User: The target is a MaoC family dehydratase: MPSDMCVEVGETSRFSKTVTDSDIALFAAVSGDFDPVHMDDEYAKSTPFGKRIAHGIFVLGLLSAAESEMSRRIVARGNELKPVSLGYDKVRFIKPVFVGDTLNSVYTICELDSERKRSTGKCEVFNQNDELCLVGEHIMKWV
The starting minibinder is: VSEETLRLIEEAIELLRNNPDAKSWDIMQAIAALKALRNAYRRGDTIAAKALLSGAKQQLRDFVNRGGKNAGLYQRVLDLMNAVRID

Structure prediction before any mutation:
């Protein structure tokens, strides 16, 4: 049976991006997070990572594009409600992300609550080696 | 690439590195921001360099406003960054 929310459990949207030095620089400037593990190559060499790592929150932010694509499809199918992100739960940073990594953000509808007009999205980010870098859950409210 | 801009950034980094508190978390973060700025500027990434300059200045203002024994150091570094031009 089609959902009255214009989407089915299991539907997946994606966004792919290669992480650049510019991305890390811009995120640091916007967020104010200049932790040397992200910003200083010499400092990062002495950490277990061996080189600079992207901010975990920057990596989570790449799911926003995949979420937006999912919402675009749902609206295009005739859902007249407006999508509003309510938040993330159970976010975990699994593997470090380096400059030059190509990340694949994967957003999968895993739960629908038509009474509350909410959808739950499973959030996953993989690197170019298909290794899991981030997991979490996302709650969308339809208003 | 302006030699004057690079000189100002290098002087700022050296002021921070030569301070007795150079291994404090705040000074390490200030140095990291300035190194990132230098790297972006050297590679010609004008958008990132302008953003990093703005972010570095804000961090330095916050450190100055917090006060403490290194407030004068941070003000000297901020003065150098206020002279930087990125076109």
């Amino acid at each position: 049976m089609p959902s009255d929310m214009c989407v089915e459990v299991g539907e997946t949207s994606r966004f792919s991006k290669t992480v650049t030095d510019s991305d890390i620089a811009l995120f640091a400037a916007v967020s104010g997070d200049f932790d040397p593990v992200h910003m200083d190559d010499e400092y990062a060499k002495s950490t277990p990572f061996g080189k600079r790592i992207a901010h975990g929150i920057f990596v989570l932010g790449l799911l926003s594009a995949a979420e937006s694509e999912m919402s675009r499809r749902i609206v295009a199918r005739g859902n007249e409600l407006k999508p509003v992100s309510l938040g993330y739960d159970k976010v975990r940073f699994i593997k470090p992300v380096f400059v030059g990594d190509t990340l694949n953000s994967v957003y999968t509808i895993c739960e629908l609550d038509s009474e509350r007009k909410r959808s739950t999205g499973k959030c996953e980010v993989f690197n170019q080696n298909d290794e899991l870098c981030l997991v979490g859950e996302h709650i969308m409210k339809w208003v | 690439v302006s030699e004057e801009t690079l000189r100002l950034i290098e002087e700022a980094i050296e002021l921070l590195r030569n301070n007795p508190d150079a291994k404090s978390w705040d000074i390490m973060q200030a140095i990291a921001a300035l190194k990132a700025l230098r790297n972006a500027y050297r590679r010609g990434d004008t958008i990132a360099a302008k953003a990093l300059l703005s972010g570095a200045k804000q961090q330095l203002r916050d450190f100055v406003n917090r006060g403490g024994k290194n407030a004068g150091l941070y003000q000297r570094v901020l003065d150098l960054m206020n002279a930087v031009r990125i076109d």
All structures and outcomes here are predictions, not measurements.

With the start as the reference, what do the binder swaps K35->F + I47->V + Q59->H do?

Reply: Predicted binding is much weaker. F35 still lies against target D40 but loses lysine's salt bridges to target D40 and E42, probably the main cost. Positions 47 and 59 remain marginal contacts.

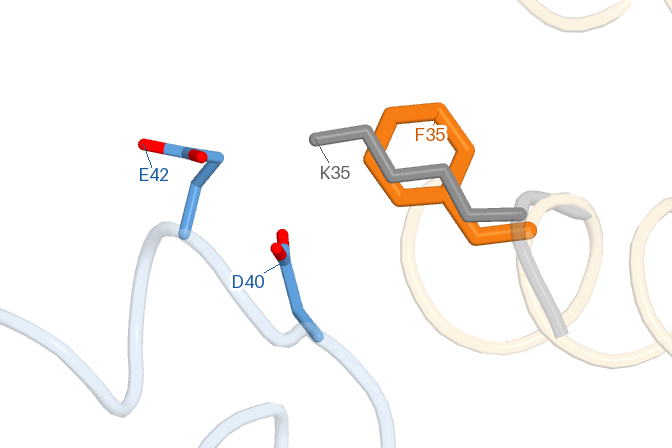
K35->F beside target D40 and E42, with the old side chain gray, the new orange and target residues blue. Dashes in these pictures mark polar contacts in a single prediction; only those that persist from model to model count as bonds in the text.

User: And Q29->F + G55->F + Q59->R?

Reply: The modelled interface deteriorates sharply. Glancing contacts become real packing, F29 on target F34, D35 and P36, and F55 on target A29, V30, G32 and F34, while R59 only grazes the target. These contacts don't explain the loss.

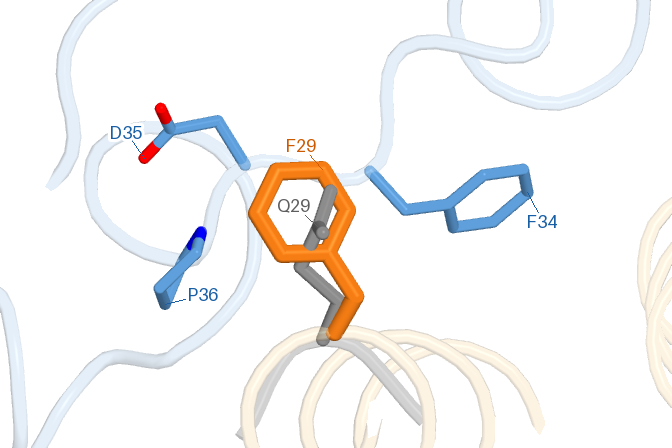
Q29->F with target F34, D35 and P36.

User: What about A32->K + A48->S + A51->G?

Reply: Predicted binding falls steeply, and the mutant cannot be placed reliably. Binder A32 rested on target P36, while A48 and A51 brushed target L26. Lysine may be too long here, and serine and glycine may destabilize helix 3.

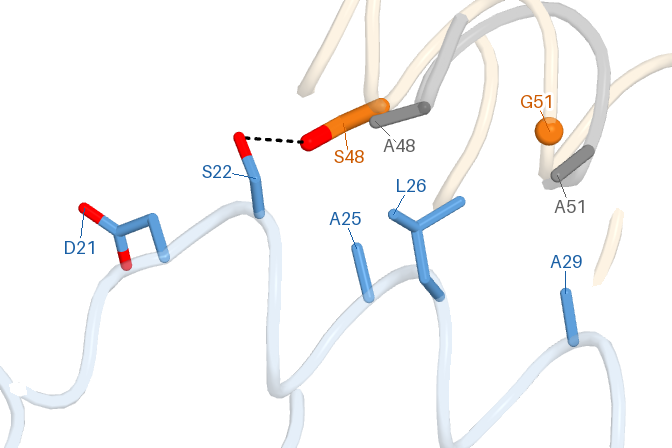
A48->S + A51->G near target S22, A25, L26 and A29.

User: How does A48->N + L52->I + A56->I fare?

Reply: Expected binding is far weaker, with no dependable pose. In helix 3, L52 sat against target A25, flanked by light contacts from both alanines. Larger or beta-branched side chains may fit this face poorly.

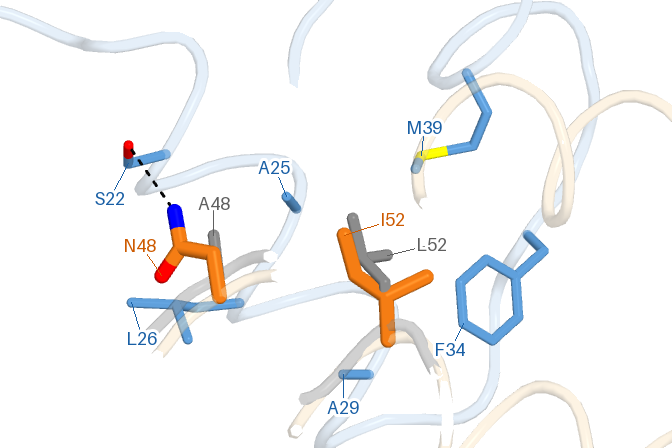
L52->I + A48->N facing target S22, A25, L26 and F34.

User: What happens with M28->W + Q29->R + G55->V?

Reply: The modelled interface deteriorates badly, leaving the pose uncertain. Binder M28 leaned on target Y43, and Q29 and G55 skimmed target F34. All three swaps add bulk, but none can be singled out.

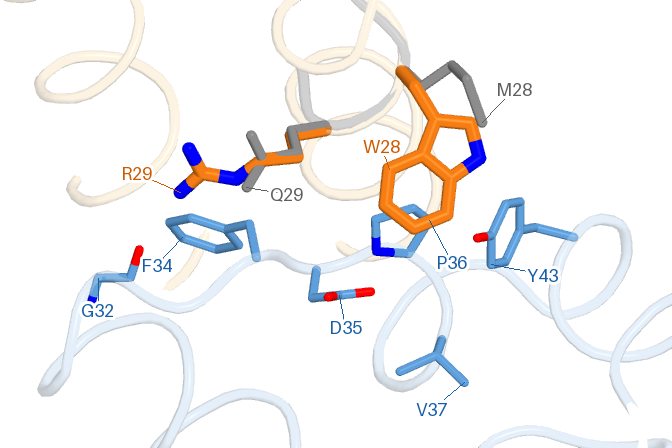
M28->W + Q29->R overlaid on the reference pose, near target F34, D35, P36 and Y43.

User: And K35->Y + L52->I + G55->A?

Reply: Predicted binding is much weaker, and no trustworthy pose emerges. Tyrosine cannot replace K35's salt bridges, a plausible cause, though the swaps facing target A25 and F34 could also matter.

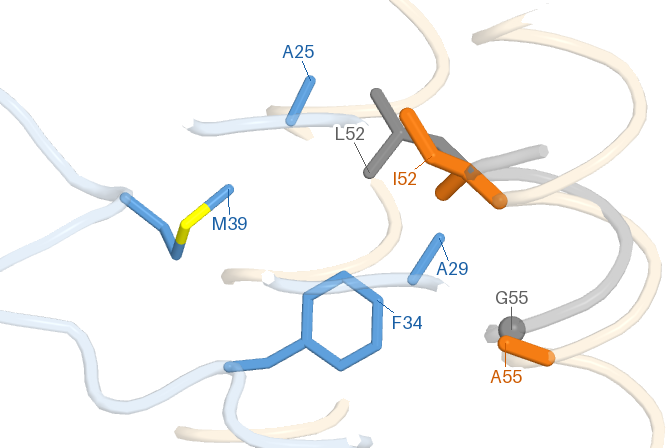
L52->I + G55->A with target A25, A29, F34 and M39.

User: What does K35->E + G55->K + A56->M do?

Reply: It greatly weakens computed binding, with no settled pose. E35 would face the like charges of target D40 and E42, and two small residues beside target F34 become long ones. Repulsion and crowding are both possible.

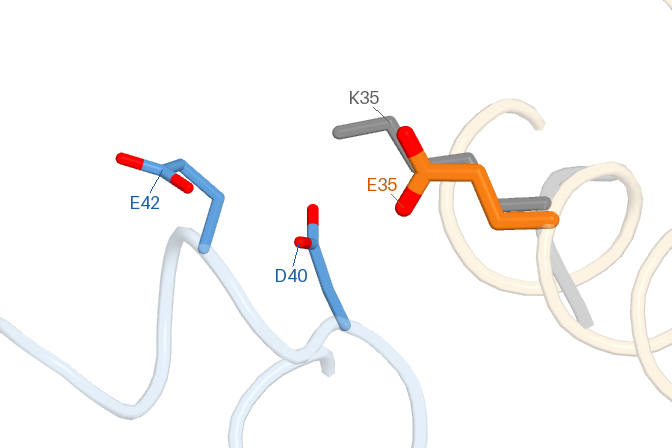
K35->E beside target D40 and E42.

User: How about K35->N + L52->F + A56->K?

Reply: The modelled interface deteriorates severely. N35 hydrogen-bonds to target D40 but forms no salt bridges, and binder M28 leaves target Y43. F52 additionally reaches target M39, and binder Q29 engages target F34 and D35, apparently without compensating. K56 stays peripheral.

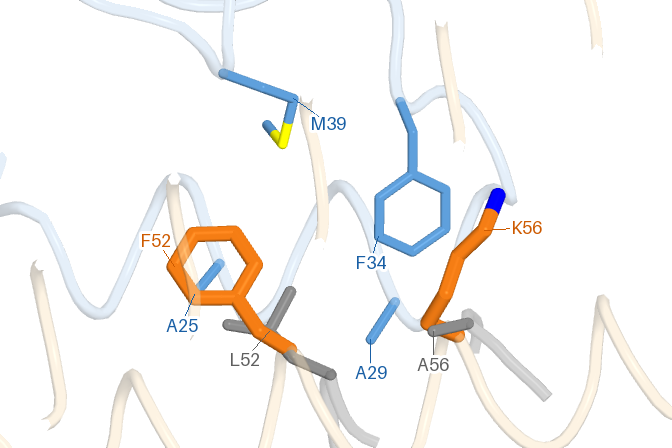
L52->F + A56->K near target A25, A29, F34 and M39.

User: And I31->K + A32->V + K35->I?

Reply: Predicted binding is far weaker, and the placement is unreliable. Binder I31 only grazed target D40, so lysine there may be no substitute for K35. Valine might also crowd target P36.

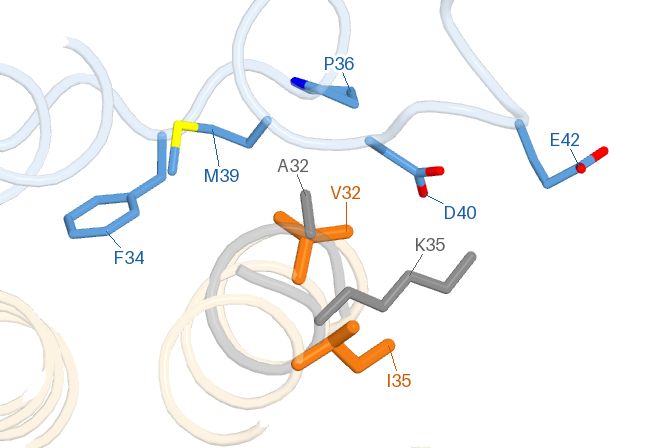
A32->V + K35->I with target P36, M39, D40 and E42.

User: What comes of A32->P + K35->R + A48->L?

Reply: A large drop in predicted binding. R35 keeps the charge but holds no stable contact, suggesting that geometry matters too. Position 32 shifts from target P36 to M39, and proline may distort helix 2. L48 settles against target S22, A25 and L26, but binder R43 and D45 lose target D21 and S22.

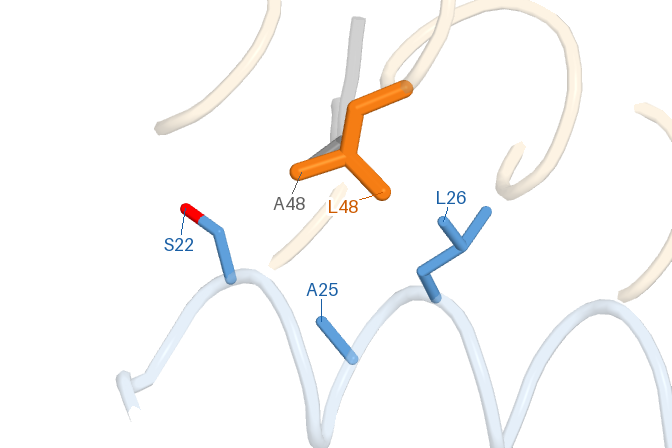
A48->L facing target S22, A25 and L26.

User: What about R43->Q + D45->E + A48->P?

Reply: Predicted binding is weaker. Q43 gives up arginine's contact with target D21, while E45 keeps the loop's hydrogen bond to target S22, which P48 also touches. The lost contact or proline's backbone constraint may be responsible.

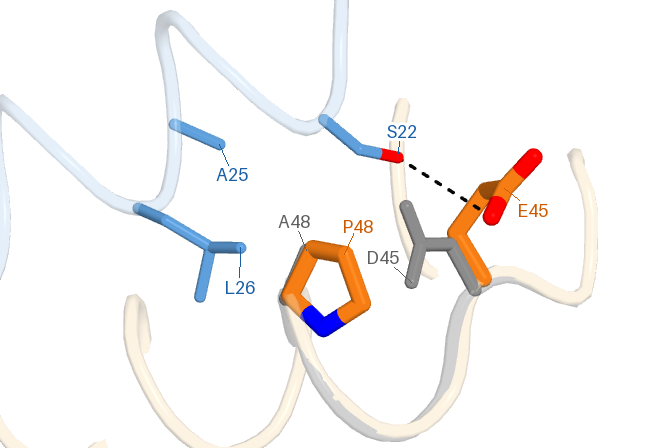
A48->P + D45->E beside target S22, A25 and L26.

User: And I31->Y + K35->H + D45->Y?

Reply: The modelled interface deteriorates greatly, with no credible pose. Mostly neutral histidine is unlikely to sustain K35's salt bridges, and tyrosines may fit poorly beside target D40 and S22. The start remains the reference.

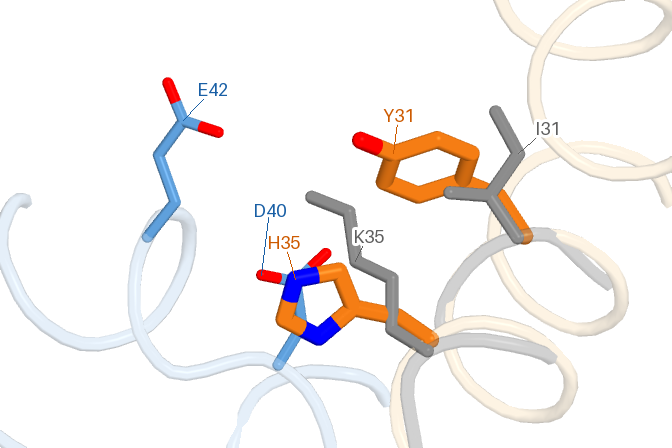
K35->H + I31->Y overlaid on the reference pose, with target D40 and E42.

User: How does Q29->R + N39->R + F63->L fare?

Reply: Predicted binding is stronger, and this mutant becomes the reference. Where N39 merely brushed target D41, R39 forms salt bridges with target D21 and D41 and hydrogen-bonds to the backbone of target M39, despite the nearby positive charge of target R52. Binder R43 gains a salt bridge to target D21, and binder A32 reaches target M39. R29 touches only lightly and L63 makes no lasting contact, so R39 is the likeliest contributor, though it is not tested alone.

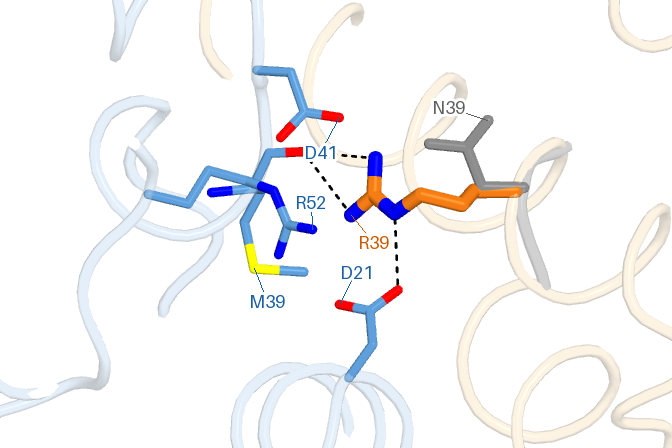
N39->R among target D21, M39, D41 and R52.

User: What does W25->Y + D45->S + L52->F do?

Reply: Computed binding is much weaker than the new reference's, and the pose is unresolved. W25 lay on target D35, P36 and Y43, D45 hydrogen-bonded to target S22, and L52 met target A25. Disturbing any of these could be costly.

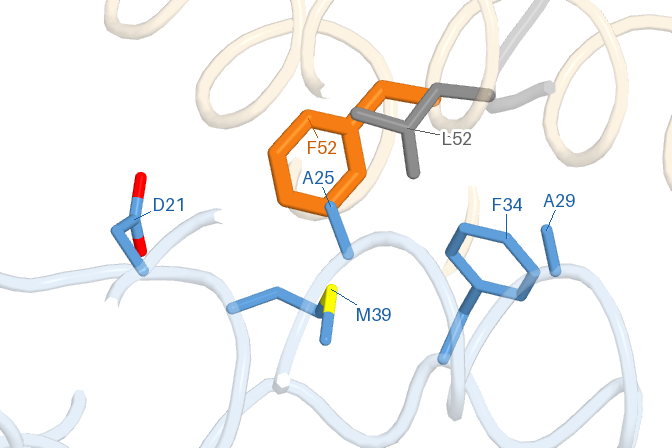
L52->F near target A25, A29, F34 and M39.

User: And A32->G + A36->G + G55->A?

Reply: The modelled interface improves, making this the reference. A55 packs against target A29 and F34, where glycine hardly made contact. Position 32 gives up its packing on target P36 and M39, position 36 still skims target M39, and binder W25 leaves target Y43. However, binder R29 now meets target F34 and hydrogen-bonds to the backbone of target G32, while binder L52 adds target A29. Trimming helix 2 may let its neighbors settle closer. G55->A also appeared in a losing mutant, so the accompanying swaps seem to matter.

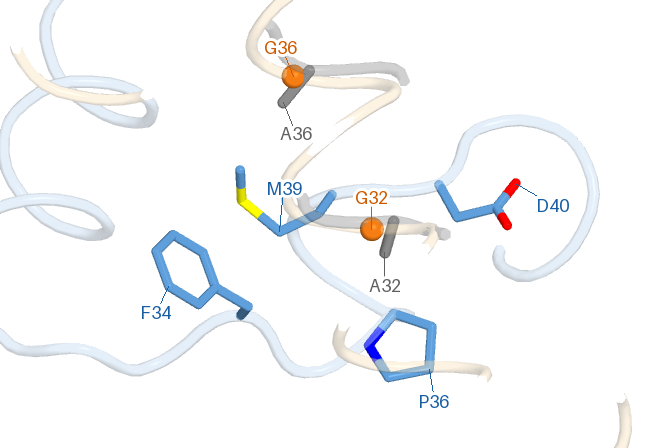
A32->G + A36->G with target F34, P36, M39 and D40.

User: What about E4->R + M28->L + R42->M?

Reply: Predicted binding is essentially unchanged, so the reference stays. L28 only grazes target Y43, where methionine packed, and binder R39 loses its salt bridge to target D41. Positions 4 and 42 make no steady contact either way. The contacts don't show why these losses cost so little.

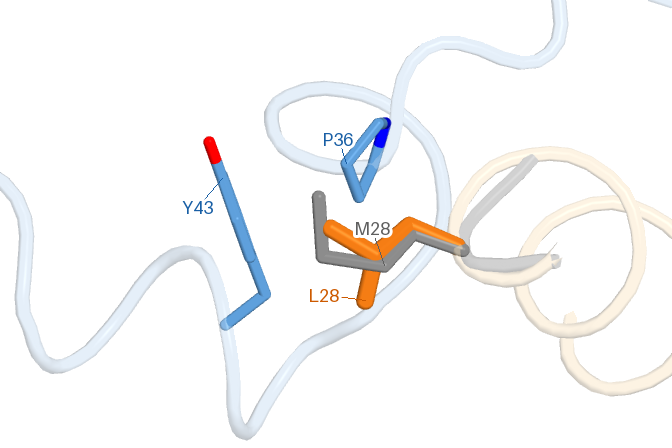
M28->L beside target P36 and Y43.

User: Which design is best overall, and what does this target want?

Reply: The best carries Q29->R + A32->G + A36->G + N39->R + G55->A + F63->L, with a confidently modelled interface and much stronger predicted binding than the start: VSEETLRLIEEAIELLRNNPDAKSWDIMRAIGALKGLRRAYRRGDTIAAKALLSAAKQQLRDLVNRGGKNAGLYQRVLDLMNAVRID

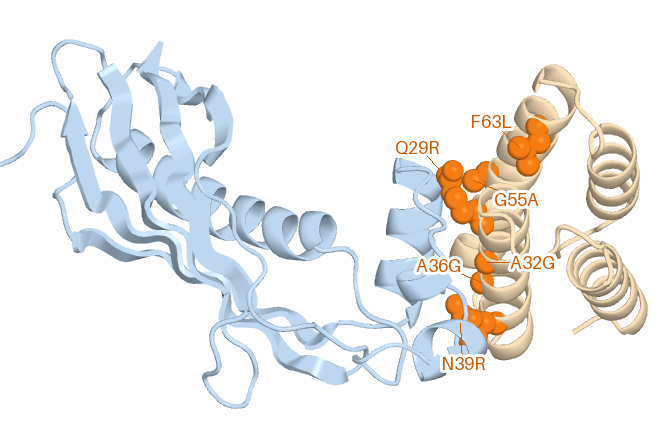
The final complex, with the target pale blue, the binder pale orange and side chains differing from the start as orange spheres.

The predictions favor positive side chains along binder helix 2, facing the target's acids: K35 with target D40 and E42, R39 with target D21 and D41, R43 with target D21, and R29 with target D35. In the binder's loop, D45 supplies a hydrogen bond to target S22.

They also favor compact nonpolar packing: binder A33 and A55 at target F34, joined there by binder Q59, with A48 at target L26 and L52 at target A25 and A29. Binder W25 covers target D35 and P36, while M28, on target Y43, appears to tolerate leucine. Glycine suits binder positions 32 and 36 in this setting.

They disfavor replacing binder K35, even with arginine, changing A48 or L52, enlarging position 32, going beyond alanine at 55, and putting proline in the contacting helices. Every mutant combines several swaps, so these preferences are inferred from patterns rather than isolated effects.